# Designing a nanobody against an MmcQ/YjbR family protein

The target was an MmcQ/YjbR family DNA-binding protein from Bacillota.

Target sequence: MGAPGKSQRERVADYALEVYGTEPEYLWENDPSGVFRHPASKKWYSIVMNVSRERLGLEGPGSVEILNVKCGPLLAGSLLEQKGFLPAYHMSKGNWVSVLLDGTLEDGEIFPLLDLSYENVSPKARRRSKKEDAEER

Starting nanobody, numbered sequentially along the chain: EVQLVESGGGLVQPGGSLRLSCTASGMRYYPRQGGWYRQAPGNQRELAATIITEFIINYADSVKGRFTISRDKNTVYLQMNSLKPEDTAVYYCHLVRIARGGRRLEYWGQGTQVTVSS

Here is the predicted structure of the unmutated complex.
């Protein structure tokens, strides 16, 4: 009997571990929400939550998983016009959006947004491009 | 090892069109950002377009409405329409990925010449 396939939430956690070296933190009793914290700044770069469709303003019963990402105010407005994005749940609506983890968006569309969120809470960027520019020449 | 392959440059008359492509190999995950920069003789390299997702795109004012950037997985495209002599430049693919440990890495292509001349 084979293991079930991984959910989009699980694949997000796998990506975060592989790329950022971080695992979700479960900060609240009896709440499966996972907080993703930047290891240097200690700020939250994302939160994965299971939220009732009603609380999200969606039709139908039950719940859905969402991924909160920090994108800043200019991009937040633009993203909310697209399928798969909702006004931020739990987080500042001016800087964050909620991304549906129900397959509406492919992983390849989600992971770059997670990268952006991670970078948005990073300490001021170090000069990595100087070394890489030299290696490319 | 990450490598970029650019294609699609060439000589074209004013008003013509070209489509540039840039394909990354050696990446486990798709790049966080793709882009095209250009450099005319005697000038600094300047941004033409960037893309994070189909929803997060930025264009230089000089190319808005004429150029369209897009991506499909690890390939980034630049559709250039209504080309002008002022668009003559070497066009460089630029990719950003987040590597192990959260490091931001940038990669540049070797450049492809675009020449717009009658």

All the structures and binding effects described here were predicted by computation, and none was measured.

## The CDR3 tip and CDR2

The first mutant carried two edits in the binder's CDR3, R100→M/L105→H. R100 only grazed the target's E18 and V19, and the binder's L105 had no lasting contact with the target. Predicted binding was reduced, so the starting design remained the running best. M100 rested against target E18, while H105 found no steady partner. Losing a positive charge near that glutamate may have cost something, but the two edits were not separated.

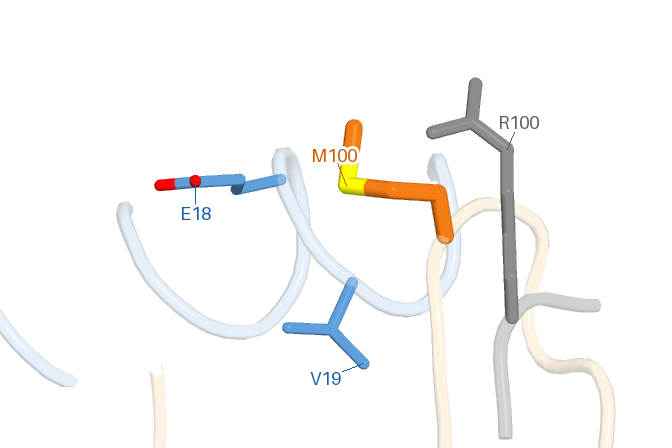
R100→M beside target E18 and V19, with the old side chain in gray, the new one in orange and target residues in blue. The close-ups each come from a single predicted structure, whose polar contacts are dashed; the description keeps to bonds found in a majority of the models.

The next mutant was F55→M/G102→L. In CDR2, F55 lay against the target's L79, Q82, F85 and L105, a mostly hydrophobic patch. In CDR3, G102 shared a backbone hydrogen bond with target V19. Predicted affinity fell sharply, and the pair was dropped. The binder could not be placed reliably on the target, so there were no new contacts to interpret. Removing an aromatic ring, replacing a loop glycine, or both could have been responsible.

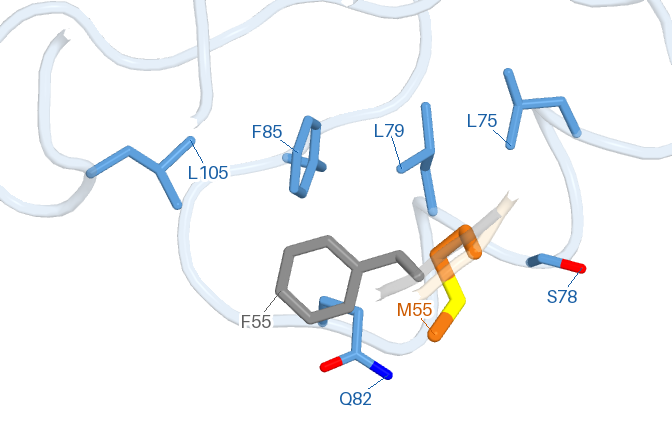
F55→M among target L75, S78, L79, Q82, F85 and L105.

Then came E54→K in CDR2, where the binder's glutamate sat close to the target's E109. This edit was computed to be favorable, and the mutant became the running best. K54 now lay against E109. The likely reason was electrostatic: two neighboring negative charges had given way to a complementary pair, although no salt bridge appeared in the model.

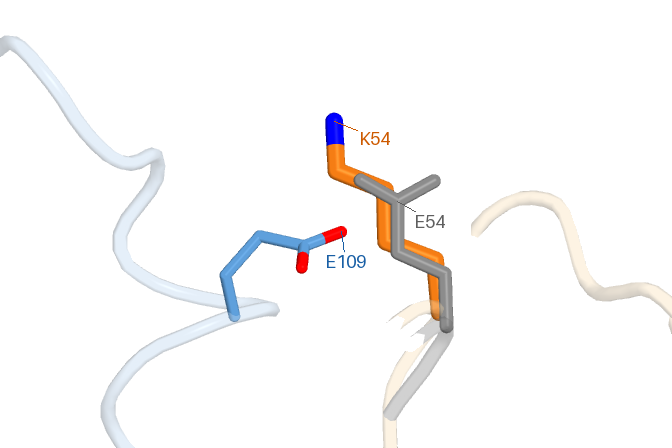
E54→K beside target E109.

## CDR1 and CDR3 around the target's V19

In CDR1, Y29→N replaced a tyrosine that touched the target's Y15, E18, V19 and F111 and formed a hydrogen bond to E18. Predicted binding was essentially unchanged, and the running best kept its tyrosine. N29 touched only V19. In CDR3, I98 traded target V19 for Y118, and G101 and G102 lost their backbone hydrogen bonds to V19. The contacts did not explain why so much could be lost at so little cost.

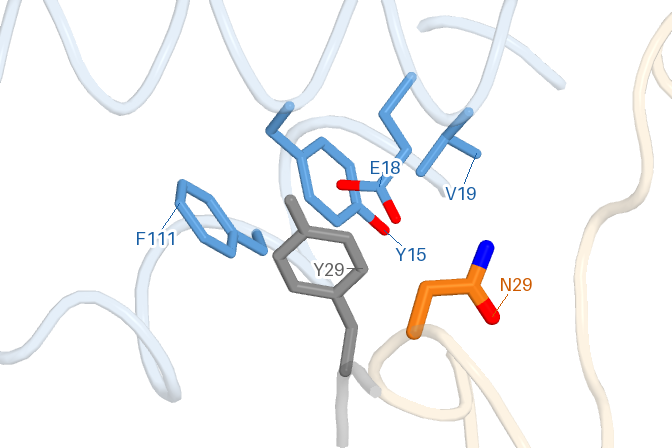
Y29→N with target Y15, E18, V19 and F111.

G102→V changed the CDR3 glycine whose backbone bonded to target V19. Predicted affinity was much lower than for the running best, so glycine stayed. Yet valine preserved the hydrogen bond and added contacts with the target's Y20 and Y118. Glycine can adopt backbone angles that strain other residues, so the loop probably needed either that freedom or the absence of a side chain. This would also fit the earlier mutant with leucine here.

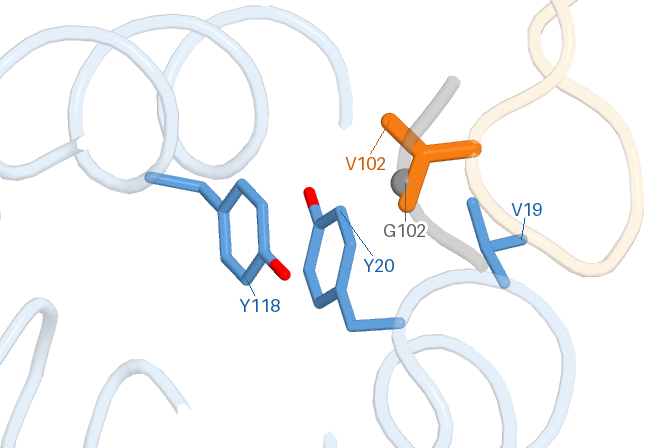
G102→V with target V19, Y20 and Y118.

In the same loop, I98→M replaced an isoleucine that leaned on the target's V19, Y20 and D115. Predicted affinity rose, and M98 joined K54 in the running best. The methionine left V19 and Y20 and lay along target D115 and E119, about one helical turn apart. Its flexible, unbranched chain may have followed that surface more comfortably than isoleucine could.

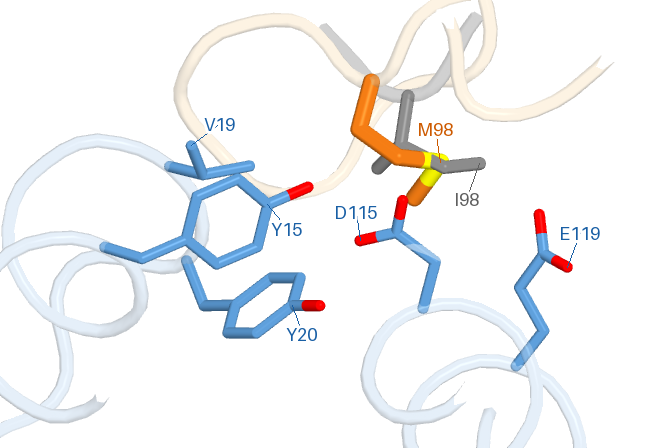
I98→M with target Y15, V19, Y20, D115 and E119.

Back in CDR1, Y29→I removed the ring that met target Y15, E18, V19 and F111, along with its hydrogen bond to E18. The edit was predicted to be harmless, but it offered no clear gain and was not kept. I29 still reached Y15, E18 and V19, though not F111, and the binder's R28 stopped pressing against E18. Together with the asparagine mutant, this suggested that the tyrosine mattered less than its broad footprint implied.

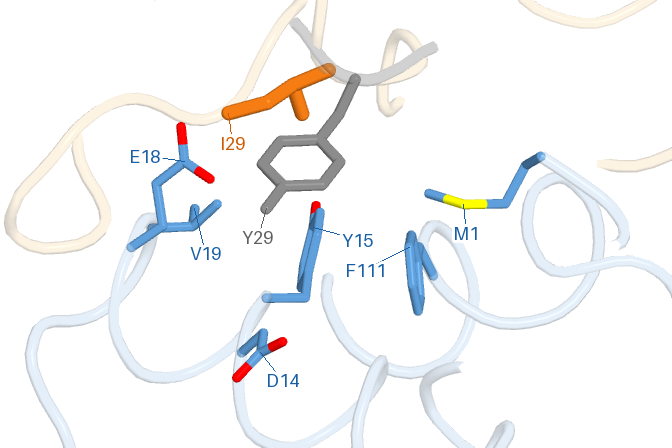
Y29→I with nearby target residues, including Y15, E18, V19 and F111.

## The target helix bearing D115 and E119

I52→W/N58→R changed two CDR2 positions. I52 touched the target's L116, while N58 had no regular partner. The pair was computed to be unfavorable and was set aside. W52 reached target D115 as well as L116, and R58 made no lasting contact. Nearby, the binder's R32 lost its packing against L116 and E119, and M98 exchanged E119 for V19. The bulky tryptophan may have displaced its neighbors, although an effect of R58 could not be excluded.

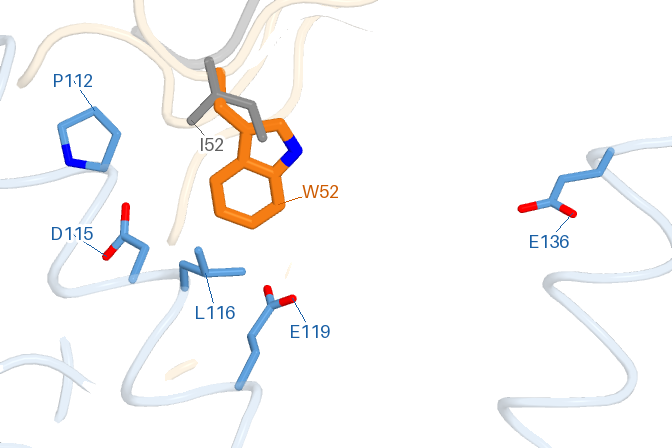
I52→W with nearby target residues, including P112, D115, L116 and E119.

Q33→N/M98→F paired a CDR1 glutamine that had no stable target contact with the methionine lying on target D115 and E119. Predicted binding was greatly reduced, and the running best stood. N33 likewise found no partner. F98 added target Y118 to the methionine's contacts, but packing was lost between binder R32 and target E119, and between binder I52 and target L116. Crowding by the ring was plausible, though this mutant alone could not establish it.

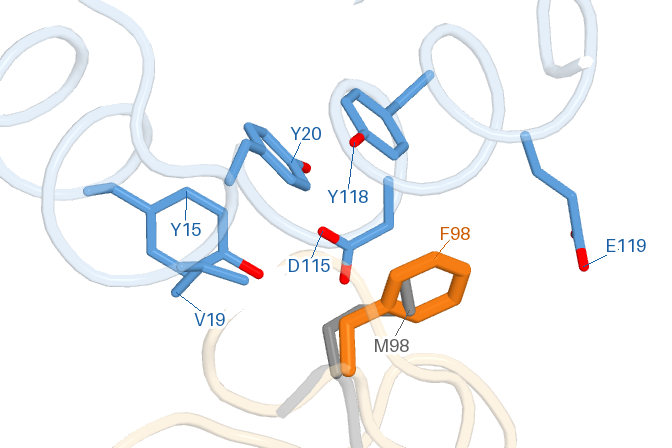
M98→F, from Q33→N/M98→F, with target Y15, V19, Y20, D115, Y118 and E119.

## The target's E18 and the patch around L79

R100→K exchanged one positive side chain for another where CDR3 brushed the target's E18 and V19. Predicted affinity held about level, and arginine stayed. Lysine made the same glancing contacts, which suggested that arginine's particular shape mattered little here when the charge was preserved.

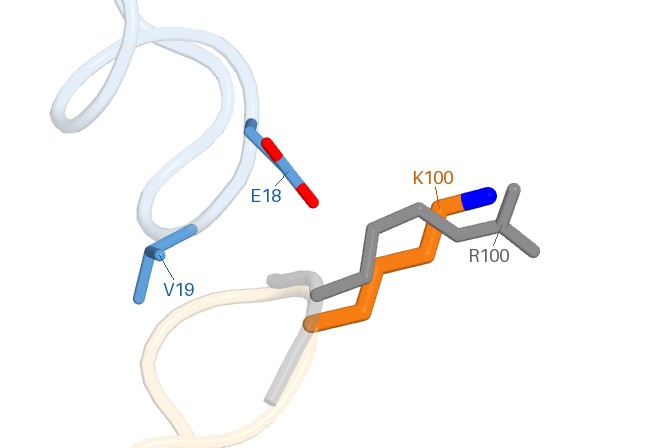
R100→K beside target E18 and V19.

F55→L altered the CDR2 residue seated against the target's L79, Q82, F85 and L105. This was predicted to be harmful, and the running best retained phenylalanine. Leucine kept L79 and Q82 but no longer reached F85 or L105, and the binder's K54 lost touch with target E109. Hydrophobic character alone was apparently insufficient, since covering this patch seemed to take the reach and flat face of the ring.

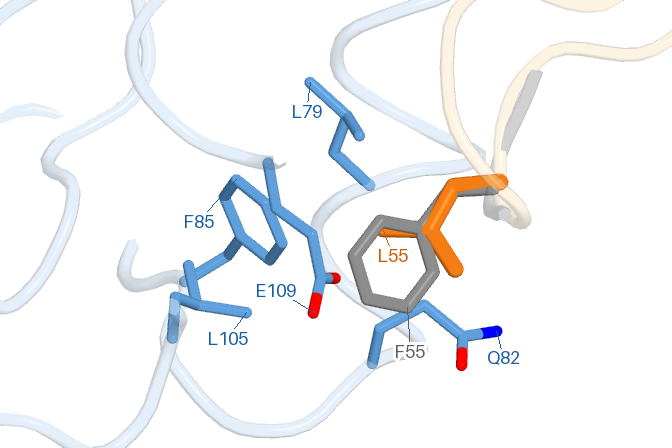
F55→L with target L79, Q82, F85, L105 and E109.

In CDR1, R28→N removed an arginine that lay against target E18 and formed a salt bridge with it. Predicted binding was about the same, and the edit was not carried forward. N28 made a hydrogen bond to E18 instead, so a neutral polar partner appeared to serve this glutamate about as well as a charged one.

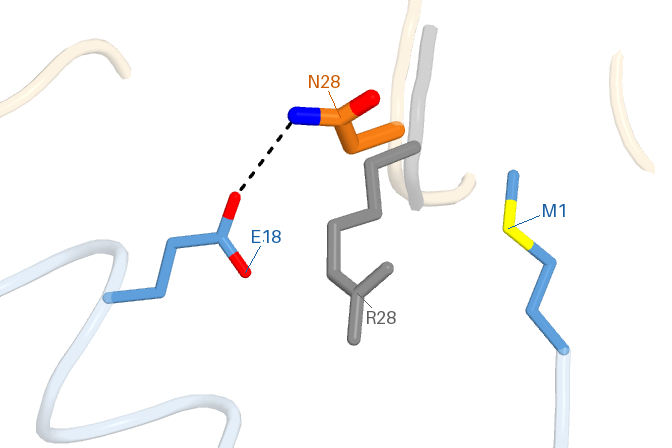
R28→N beside target M1 and E18.

I56→M/R100→Y involved two binder loops. In CDR2, I56 rested on target L75, and in CDR3, R100 skimmed target E18 and V19. Predicted affinity fell, and neither edit was kept. M56 touched the target's L75 and L116, and Y100 met its G21, but binder K54 lost contact with E109. As in the first mutant, a positive charge had left position 100. That was a possible common cause, though each time a second edit clouded the comparison.

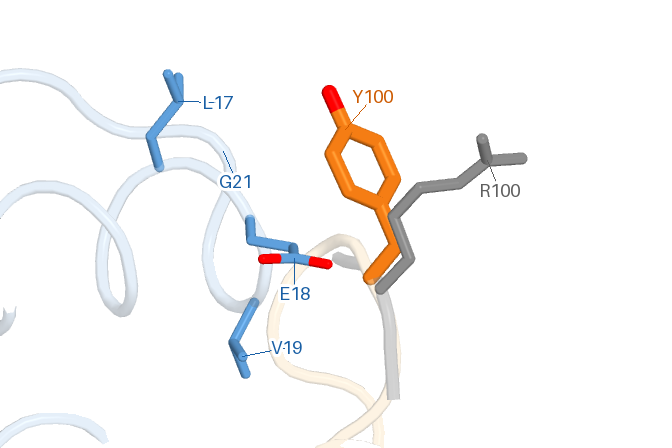
R100→Y with target L17, E18, V19 and G21.

## CDR3 and CDR1 against the acidic side chains

M98→F was then made alone, replacing the binder's methionine on target D115 and E119. It was computed to be strongly unfavorable, and methionine stayed. F98 touched the target's Y20, D115, Y118 and E119. Binder R104 gained a salt bridge to E119, while K54 came away from target E109. Phenylalanine was therefore enough to cause a large predicted loss without Q33→N. Despite the added contacts, a rigid, bulky ring probably fitted poorly against this acidic surface.

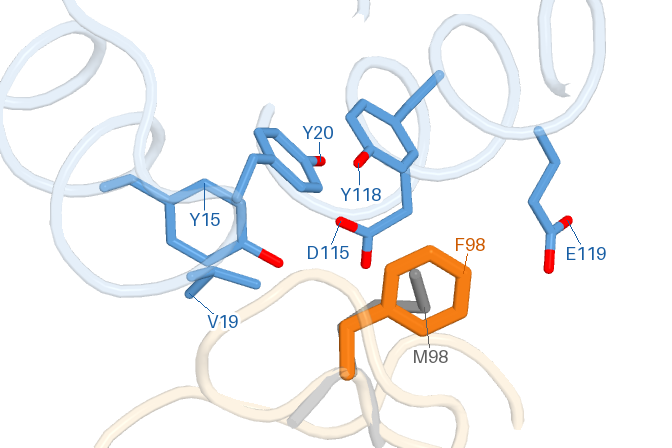
M98→F alone, with target Y15, V19, Y20, D115, Y118 and E119.

R28→Q again replaced the CDR1 arginine that touched and salt-bridged target E18. Predicted affinity hardly moved, leaving the running best as it was. Like asparagine, glutamine formed a hydrogen bond to E18, supporting the idea that the charge at this position was dispensable.

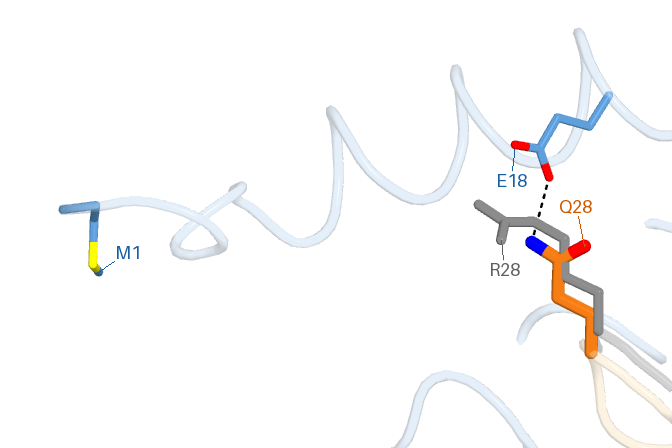
R28→Q beside target M1 and E18.

R28→K/Y30→N changed that same partner of target E18, together with a CDR1 tyrosine that only just reached target G108. Predicted binding was improved, and both edits entered the running best. K28 preserved the packing and salt bridge with E18, and N30 remained at the fringe of G108. In CDR3, M98 gained contact with target Y118, and R104 formed a salt bridge with target E119. The benefit may have come from a small resettling of the binder, but neither edit could be credited alone.

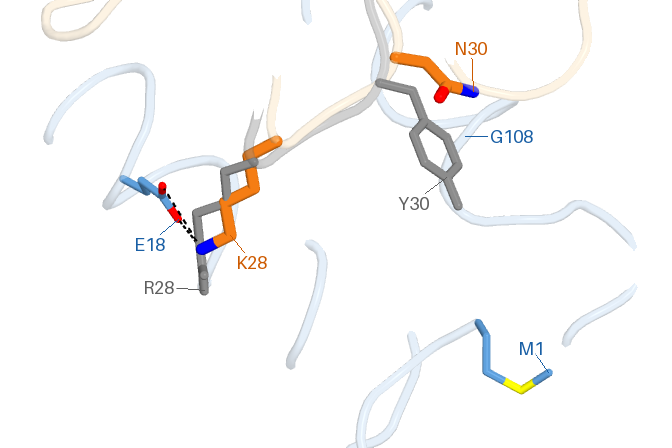
R28→K/Y30→N with target M1, E18 and G108.

## The interface as a whole

The best design overall carried R28→K/Y30→N/E54→K/I98→M. Its predicted affinity was far higher than that of the starting nanobody, and its interface was modelled with confidence.

Final sequence: EVQLVESGGGLVQPGGSLRLSCTASGMKYNPRQGGWYRQAPGNQRELAATIITKFIINYADSVKGRFTISRDKNTVYLQMNSLKPEDTAVYYCHLVRMARGGRRLEYWGQGTQVTVSS

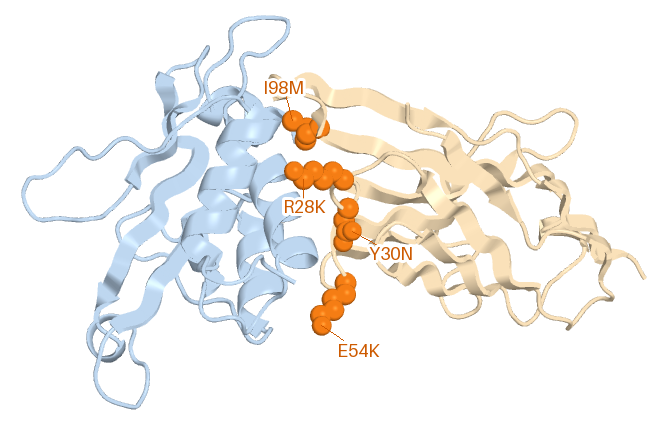
The whole final complex, with the target in pale blue, the binder in pale orange and the side chains that differ from the start as orange spheres.

So what did the predictions favor against this target? In CDR2, they favored lysine over glutamate at position 54, facing target E109, and an aromatic F55 spanning the target's L79, Q82, F85 and L105. The binder's T53 and I56 flanked this pair, with T53 on target E109, P112 and L113, and I56 on target L75 and L79.

Along the target's D115, Y118 and E119, they favored a flexible methionine at binder position 98, with the binder's R32 and R104 supplying salt bridges to E119. At the CDR3 tip, where the backbones of G101 and G102 bonded to target V19, they favored glycine at 102 and possibly a positive charge at 100. CDR1 was more permissive. Position 28 accepted charged or neutral polar partners for target E18, position 29 tolerated smaller residues, and K28 with N30 was the best combination tried.

The binder features to avoid, by these predictions, were a negative charge at 54, leucine in place of the ring at 55, phenylalanine at 98 and a branched side chain at 102. At those last two positions, the larger residue touched more of the target and still lowered predicted affinity sharply.